The surface this antibody covers has three parts: the target's N-terminal loop, a helix near the C-terminus that mixes nonpolar and charged side chains, and a stretch in mid-sequence where another helix runs into a loop. The target is a putative pterin-4-alpha-carbinolamine dehydratase from Actinomycetota, and the binder is an Fv, a pair of heavy and light variable domains. All structures and outcomes here are computed, not measured.

Target sequence: MQERLLDTAELEALIKKFPKWEYREDSLKQEFTFGDFREAFEFMVQVAEIAESIDHHPDWSNSWNKVSISISTHSAGGLTALDLKFVEKVETLSDL

Starting design: VH: QITLKESGPTLVKPTQTLTLTCTFSGFSLSKSVINVSWIRQPPGKALEWLASIRRFGEEANNPSLKSRLTVTKDTSKNQVVLTMTNMDPVDTATYYCARLLTSPNSLGTLDIWGQGTLVTVSS VL: DIQMTQSPSSLSTSVGDRVTITCRASQDVYEFLAWYQQKPGKAPKLLIYAASNLQSGVASRFSGSGSGTDFTFTISSLQPEDVATYFCQQGWDDHLTFGQGTKLEIK

Predicted structure:
């Protein structure tokens, strides 16, 4: 079954609600910077739990105190409701 | 065609632990792994979600009941098991298992339900 | 948790009439709202998913609309076999929640 892509109105609402995330290359991207490696890795552990809980995983990397996250739905060729749910959950961690 | 069926005791005494099994079948392939939710319905009342278990074992539990609930999965037997401790007469309900959909098109939908099993909690 | 408020709680109408049931979520659930039909002594049956999509094998007289917090379920022309209780359910939050139900009867 072909997965539904977010339409233009939905994308605009998403970006307005979560302005720290960039829409680029059919993905939502954000880079997070922490005080040290331990803080960055602890954040990654929390994000991994989110990814597992919704069965939706980012393309991401870590370099020292930085974590770069890119989320998209590869099978759909763009952004779906799962990408929105991922971003919403990760933003909850930021508010903590 | 996937089907689900609940099994377990129909009568439980207060304070006892309830164990219910959801068995799923009806595959053209023997290795189908599904996400399962447990829902209950007291007689004449609304549906109440209890817990879900994802295909890789991740649980979500109703926070009002979370200390009493455990859900486990045995993929070799095509079974999901609900355990609920310290049963009380207010827990008398029909208990259902249902397939939980998680794709972007149908997120959070319960598309296939078991027939349900009435569990009565009485002294 | 997200509370689902469904109205009316009961409805009695005639065969052929248009039936409308509403469901309100306490928080944005986007389109992730399902409608179920439950006949006495039976398990719920999925009718509508993602607010407006008709489940395979469900009659076309059933429809749904809405997004965000306000949702509507419609039976365009009530049939005798539609006597049942109808539930909405949000699936956006991992903690699934249901409306209280609407009991539909025929006069």
């Amino acid at each position: 079954m072909q997965e539904r892509l977010l339409d233009t109105a939905e994308l605009e609402a998403l970006i307005k609600k979560f302005p720290k995330w960039e829409y680029r290359e059919d993905s939502l991207k954000q880079e997070f910077t922490f005080g040290d490696f331990r803080e960055a890795f602890e954040f990654m552990v929390q994000v991994a739990e989110i990814a597992e809980s919704i069965d939706h995983h980012p393309d991401w990397s870590n370099s020292w105190n930085k974590v770069s996250i890119s989320i998209s739905t590869h099978s759909a060729g763009g952004l779906t409701a799962l990408d929105l749910k991922f971003v919403e959950k990760v933003e909850t961690l930021s508010d903590l | 065609q996937i089907t689900l069926k609940e099994s377990g005791p129909t009568l439980v005494k207060p304070t006892q632990t309830l164990t219910l099994t959801c068995t799923f079948s009806g595959f053209s392939l023997s290795k189908s792994v599904i996400n399962v939710s447990w829902i209950r319905q007291p007689p004449g009342k609304a549906l109440e979600w209890l817990a879900s278990i994802r295909r890789f074992g991740e649980e979500a539990n109703n926070p009002s009941l979370k200390s009493r609930l455990t859900v486990t999965k045995d993929t070799s037997k095509n079974q999901v098991v609900l355990t609920m401790t310290n049963m009380d007469p207010v827990d008398t309900a029909t208990y259902y298992c249902a397939r939980l959909l998680t794709s972007p098109n149908s997120l959070g939908t319960l598309d296939i339900w078991g027939q349900g099993t009435l569990v009565t909690v009485s002294s | 948790d997200i509370q689902m408020t469904q109205s009316p709680s009961s409805l009695s109408t005639s065969v052929g009439d248009r039936v409308t049931i509403t469901c309100r979520a306490s928080q944005d659930v986007y389109e992730f709202l399902a409608w179920y039909q439950q006949k006495p002594g039976k398990a719920p049956k999925l009718l509508i998913y993602a607010a407006s999509n008709l489940q395979s094998g469900v009659a076309s007289r059933f429809s749904g609309s809405g997004s965000g917090t306000d949702f509507t379920f419609t039976i365009s022309s009530l049939q005798p076999e539609d006597v049942a209780t109808y539930f909405c359910q949000q699936g956006w939050d991992d903690h699934l929640t249901f409306g209280q139900g609407t009991k539909l009867e025929i006069k």

Binder residues carry H: or L: for the heavy or light chain, and residues without a prefix belong to the target. Numbering runs sequentially along each chain, not by an antibody scheme. Each mutant is made from the working design, the best-ranked one so far, and compared with it.

## L:D94S in CDR-L3

With serine in place of L:Asp94, the mutant ranks far lower than the starting design. The aspartate forms salt bridges with Lys85 and Lys89, one turn apart on the target's C-terminal helix. The serine version yields no reliable model of the complex, so the cause has to be inferred: a short, neutral side chain probably cannot replace a charge that serves both lysines. Aspartate stays.

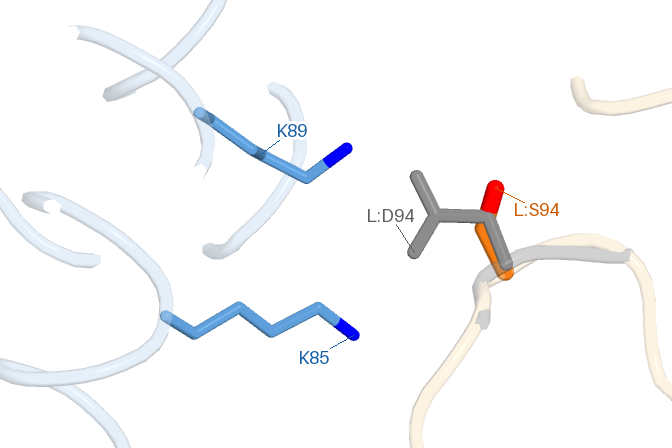
L:D94S laid onto the working design's pose, with the old side chain in gray, the new one in orange, and target Lys85 and Lys89 in blue. The close-ups each come from a single predicted structure, whose polar contacts are dashed; the text goes by what most predictions agree on, which may be fewer bonds.

## H:R54N in CDR-H2

Changing H:Arg54 to asparagine improves predicted binding. Arginine hydrogen-bonds to the backbone of target Ser53 and Ile54 and rests against Ile54, whereas asparagine bonds to the backbone of Glu52. Nearby, H:Phe56 gains packing against Glu52 and His57, although H:Asn105 loses its packing against Glu3. The shorter side chain may let CDR-H2 settle more closely onto the end of this helix. H:R54N enters the working design.

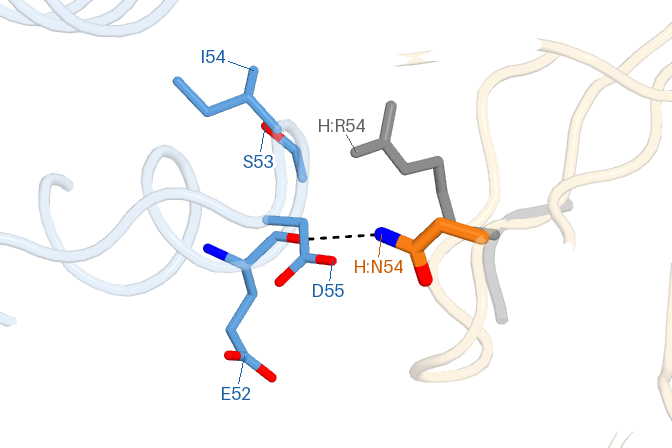
H:R54N beside target Glu52, Ser53, Ile54 and Asp55.

## H:P104A in CDR-H3

Alanine at H:Pro104 ranks higher and is also kept. Both residues lie against Glu3, Thr80 and Leu82, so the small methyl group is enough to maintain those contacts. The visible gain is next door, where H:Asn105 packs against Glu3 again. Removing the proline ring may free the backbone to place that neighbor better.

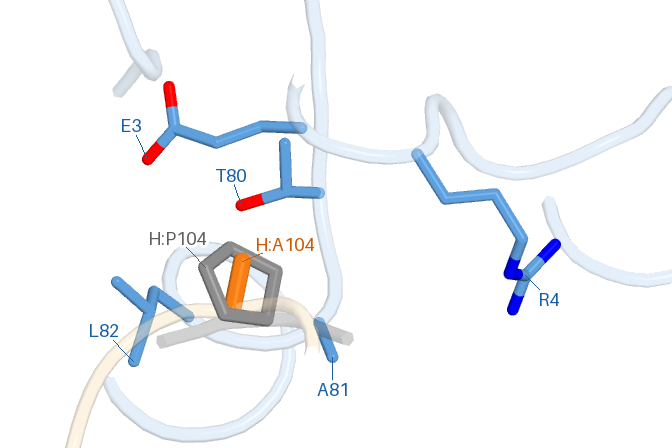
H:P104A among target Glu3, Arg4, Thr80, Ala81 and Leu82.

## H:N105R in CDR-H3

The modelled interaction gets weaker when H:Asn105 becomes arginine. Asparagine fits along the target's N-terminal loop, touching Met1 and Glu3 and hydrogen-bonding to the backbone of Gln2 and Arg4. Arginine makes only a hydrogen bond from its own backbone to Glu3. Its side chain is probably too long to meet the target backbone where the compact amide does, and the mutation is dropped.

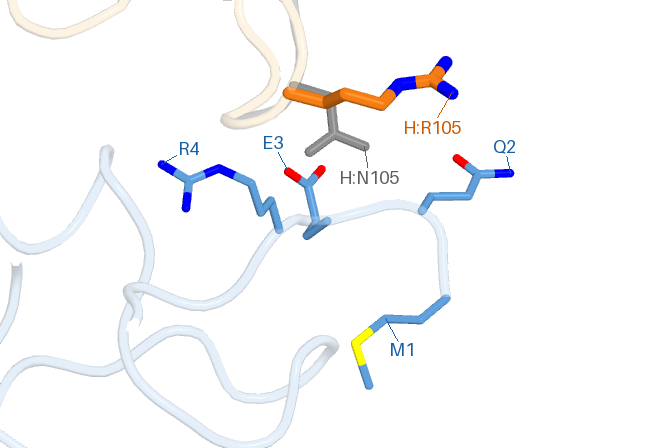
H:N105R with target Met1, Gln2, Glu3 and Arg4.

## L:E31D in CDR-L1

Shortening L:Glu31 to aspartate greatly reduces predicted binding. Glutamate forms a salt bridge with Arg4, despite lying near the similarly charged Glu10, while aspartate merely grazes Gln2. The whole binder shifts: among other changes, H:Arg55 switches its salt bridge from Asp55 to Glu52, and H:Asn54 loses its bond to the Glu52 backbone. Since the charge is the same, reach seems to be what matters. Glutamate is retained.

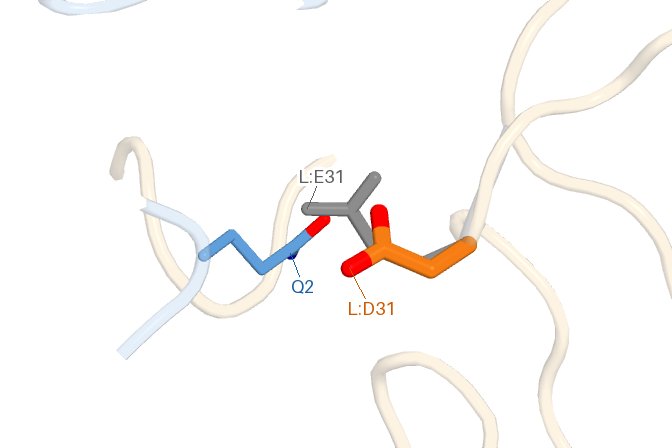
L:E31D near target Gln2, with the old binder laid onto the new pose.

## H:N105Y in CDR-H3

Tyrosine in place of H:Asn105 ranks far worse. The ring still contacts Met1 and Glu3, but the hydrogen bonds to the Gln2 and Arg4 backbone disappear. The binder moves here too, with H:Arg55 again leaving Asp55 for Glu52. Arginine and tyrosine both forfeit the same backbone bonds, which suggests that these are the main value of the asparagine. The working design is unchanged.

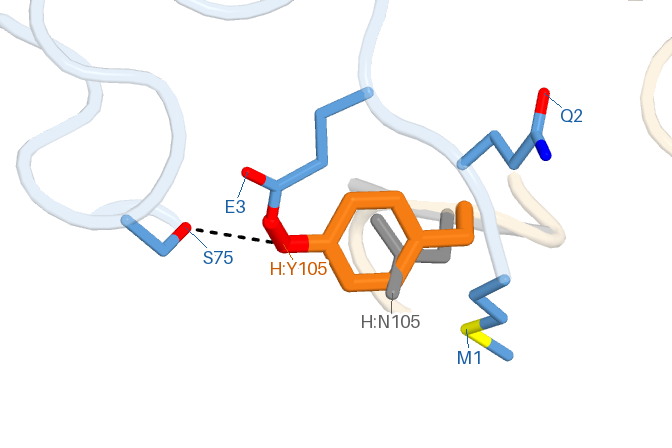
H:N105Y with target Met1, Gln2, Glu3 and Ser75, the old binder overlaid on the new pose.

## L:W92Y in CDR-L3

Swapping L:Trp92 for tyrosine is expected to hurt badly. Tryptophan spreads across Leu84, Lys85 and Glu88 on the C-terminal helix, hydrogen-bonding to Glu88 and, through its own backbone, to Lys85. The mutant cannot be placed on the target with confidence, so its contacts are unknown. A smaller ring may cover too little of the helix, and tryptophan remains.

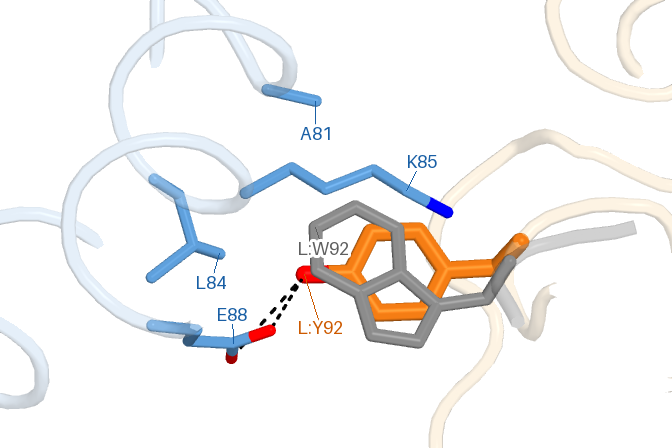
L:W92Y alongside target Ala81, Leu84, Lys85 and Glu88.

## H:L107V in CDR-H3

The mutant with valine at H:Leu107 ranks much lower and is set aside. Leucine only brushes Leu82 and Lys85, and the valine complex is too uncertain to interpret, so the contacts do not explain a loss this large. One possibility is that valine, which branches close to the backbone, alters the shape of the loop.

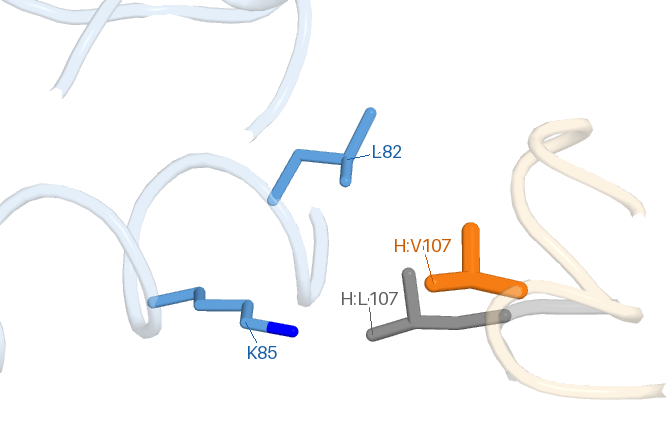
H:L107V placed on the working design's pose, with target Leu82 and Lys85.

## H:E58V in CDR-H2

Replacing H:Glu58 with valine makes the modelled interaction stronger. The glutamate sits against target Glu52, and valine keeps that contact while adding one with Ser53. The likely benefit is a compact nonpolar group where there was a negative charge beside an acidic target residue. H:E58V joins H:R54N and H:P104A in the working design.

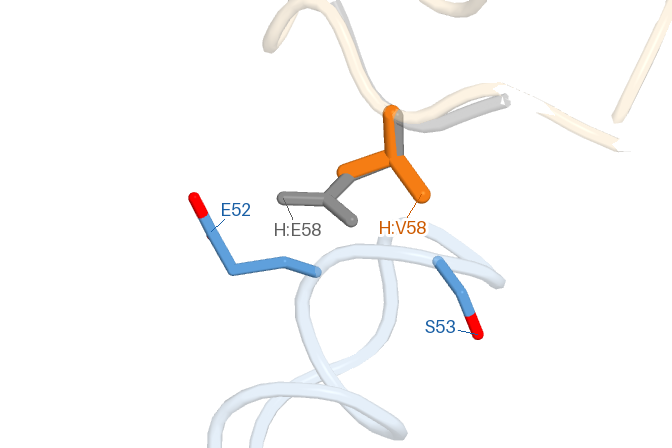
H:E58V next to target Glu52 and Ser53.

## L:W92Y with H:Val58 present

On the updated working design, L:W92Y again ranks far worse. This time the model can be read. Tyrosine keeps the backbone hydrogen bond to Lys85, packs against Lys85 and Glu88, and hydrogen-bonds to Glu88, but it lacks tryptophan's contact with Leu84. Elsewhere, H:Asn105 loses its bond to the Gln2 backbone. Broad nonpolar coverage appears to count for more than a polar bond here, so tryptophan stays.

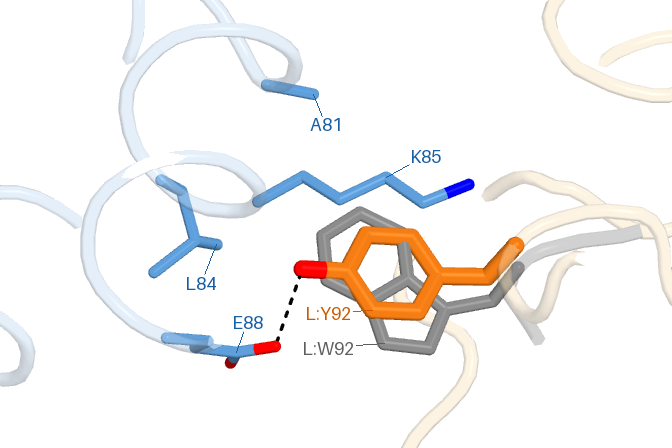
L:W92Y in the updated design, with target Ala81, Leu84, Lys85 and Glu88.

## H:R55F in CDR-H2

Predicted binding is sharply reduced when phenylalanine replaces H:Arg55. The arginine forms a salt bridge with Asp55 in the target's mid-sequence loop, and no dependable arrangement emerges for the mutant. An uncharged ring would leave that carboxylate without its partner, a plausible reason for the loss. The mutation is not kept.

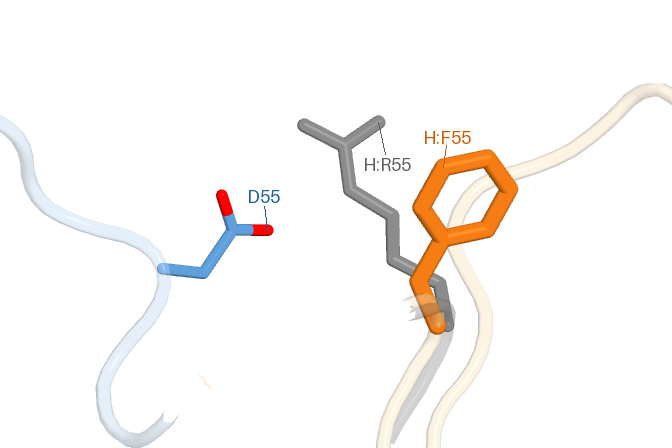
H:R55F superimposed on the working design's pose, beside target Asp55.

## H:N54R in CDR-H2

Returning H:Asn54 to arginine gives a mutant that ranks far lower. By now, asparagine hydrogen-bonds to the backbone of both Glu52 and Ser53. Arginine holds only the Ser53 bond and brings its positive charge close to Lys85, while H:Phe56 loses its packing against Asp55 and His57. Both directions of this swap favor asparagine, probably for its size and neutrality, and it remains in place.

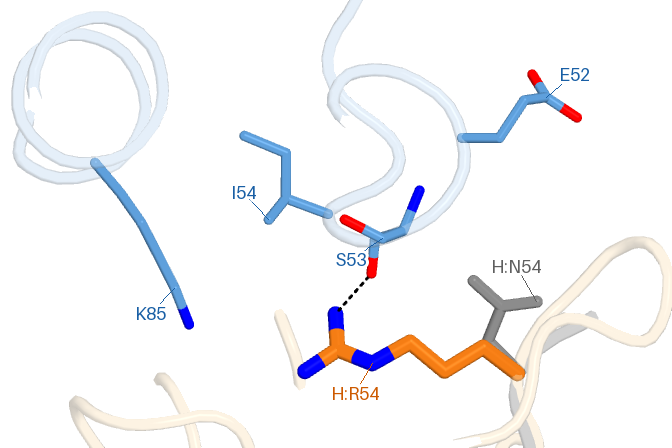
H:N54R with target Glu52, Ser53, Ile54 and Lys85.

## L:G91N in CDR-L3

Asparagine at L:Gly91 makes the modelled interaction much weaker. Glycine has only a marginal contact with Lys85, and the mutant's position on the target is unresolved, so direct contacts offer little explanation. There may be no room for a side chain, or the loop may need glycine's flexibility to present L:Trp92. Glycine is retained.

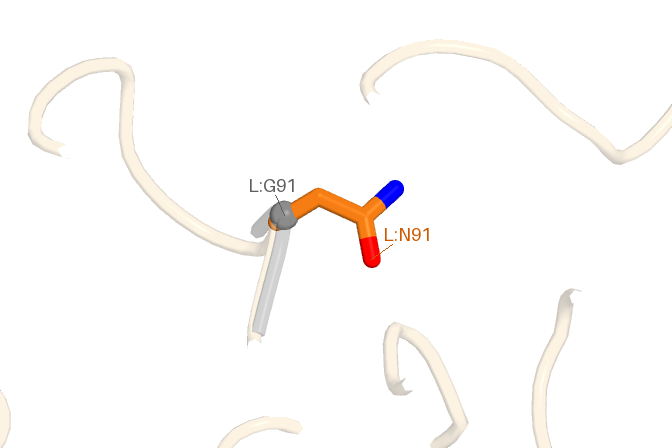
L:G91N laid onto the working design's pose, with no target residue close enough to draw.

## H:V33G in CDR-H1

Trimming H:Val33 to glycine is expected to help, and the mutation is carried forward. Neither residue touches the target consistently, so the contacts do not account for the gain. The effect may be indirect, with the missing side chain giving neighboring loops more room.

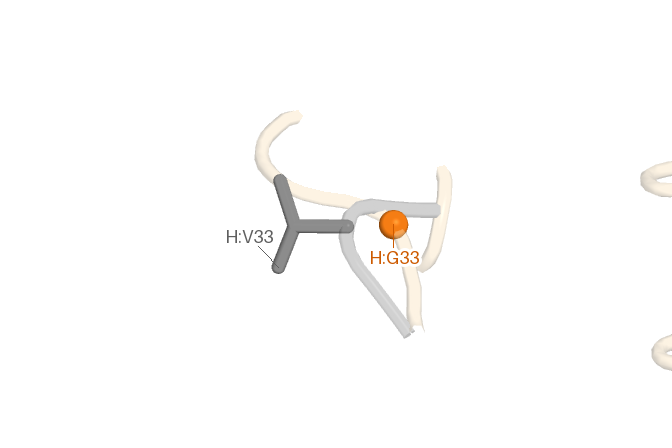
H:V33G, with no target residue near enough to be shown.

## L:D94Y in CDR-L3

With tyrosine replacing L:Asp94, the design ranks far worse, and aspartate stays. In the working design it still bridges to Lys85 and Lys89, whereas the mutant gives no trustworthy pose. Small serine and bulky tyrosine both fare poorly here, which points to the lost negative charge as the likely common cause.

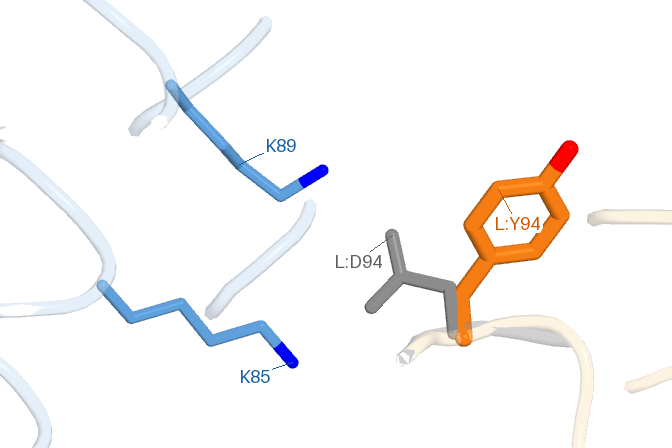
L:D94Y overlaid on the working design's pose, with target Lys85 and Lys89.

## What this target wants

The best design overall carries H:V33G, H:R54N, H:E58V and H:P104A, with the light chain unchanged. It ranks far higher than the start, and its interface is predicted with confidence.

Final design: VH: QITLKESGPTLVKPTQTLTLTCTFSGFSLSKSGINVSWIRQPPGKALEWLASINRFGVEANNPSLKSRLTVTKDTSKNQVVLTMTNMDPVDTATYYCARLLTSANSLGTLDIWGQGTLVTVSS VL: DIQMTQSPSSLSTSVGDRVTITCRASQDVYEFLAWYQQKPGKAPKLLIYAASNLQSGVASRFSGSGSGTDFTFTISSLQPEDVATYFCQQGWDDHLTFGQGTKLEIK

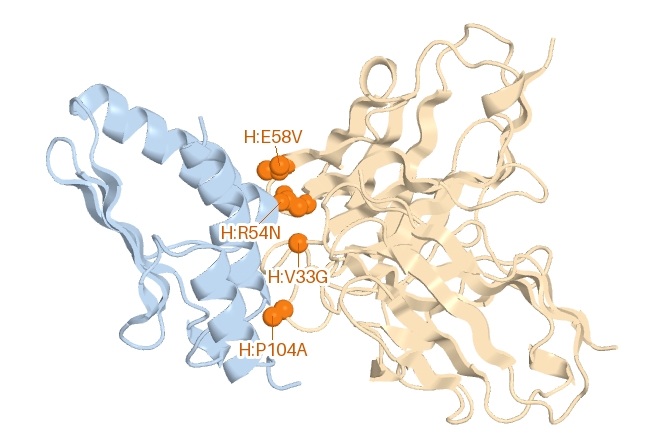
The final complex, with the target in pale blue, the binder in pale orange, and side chains that differ from the start as orange spheres.

Along the C-terminal helix, the predictions favor a broad aromatic ring and a negative charge: L:Trp92 over Leu84, Lys85 and Glu88, and L:Asp94 paired with Lys85 and Lys89. L:Tyr30 and L:Phe32 also contact this helix, though no mutant tests them.

At the N-terminal loop, they favor side chains of matching length. L:Glu31 reaches Arg4, and the small amide of H:Asn105 bonds to the backbone of Gln2 and Arg4. Beside it, H:Ala104 is preferred to proline against Thr80 and Leu82.

At the mid-sequence helix and loop, the preferred set is neutral H:Asn54 for the backbone of Glu52 and Ser53, positive H:Arg55 for Asp55, and nonpolar H:Val58 against Glu52 and Ser53, with H:Phe56 packing alongside.

The models argue against removing or shortening salt-bridge partners, shrinking L:Trp92, enlarging either asparagine, or placing an acid at H:58. They also favor glycine at H:33 and L:91 and leucine at H:107, so a position with little target contact should not be assumed free to change.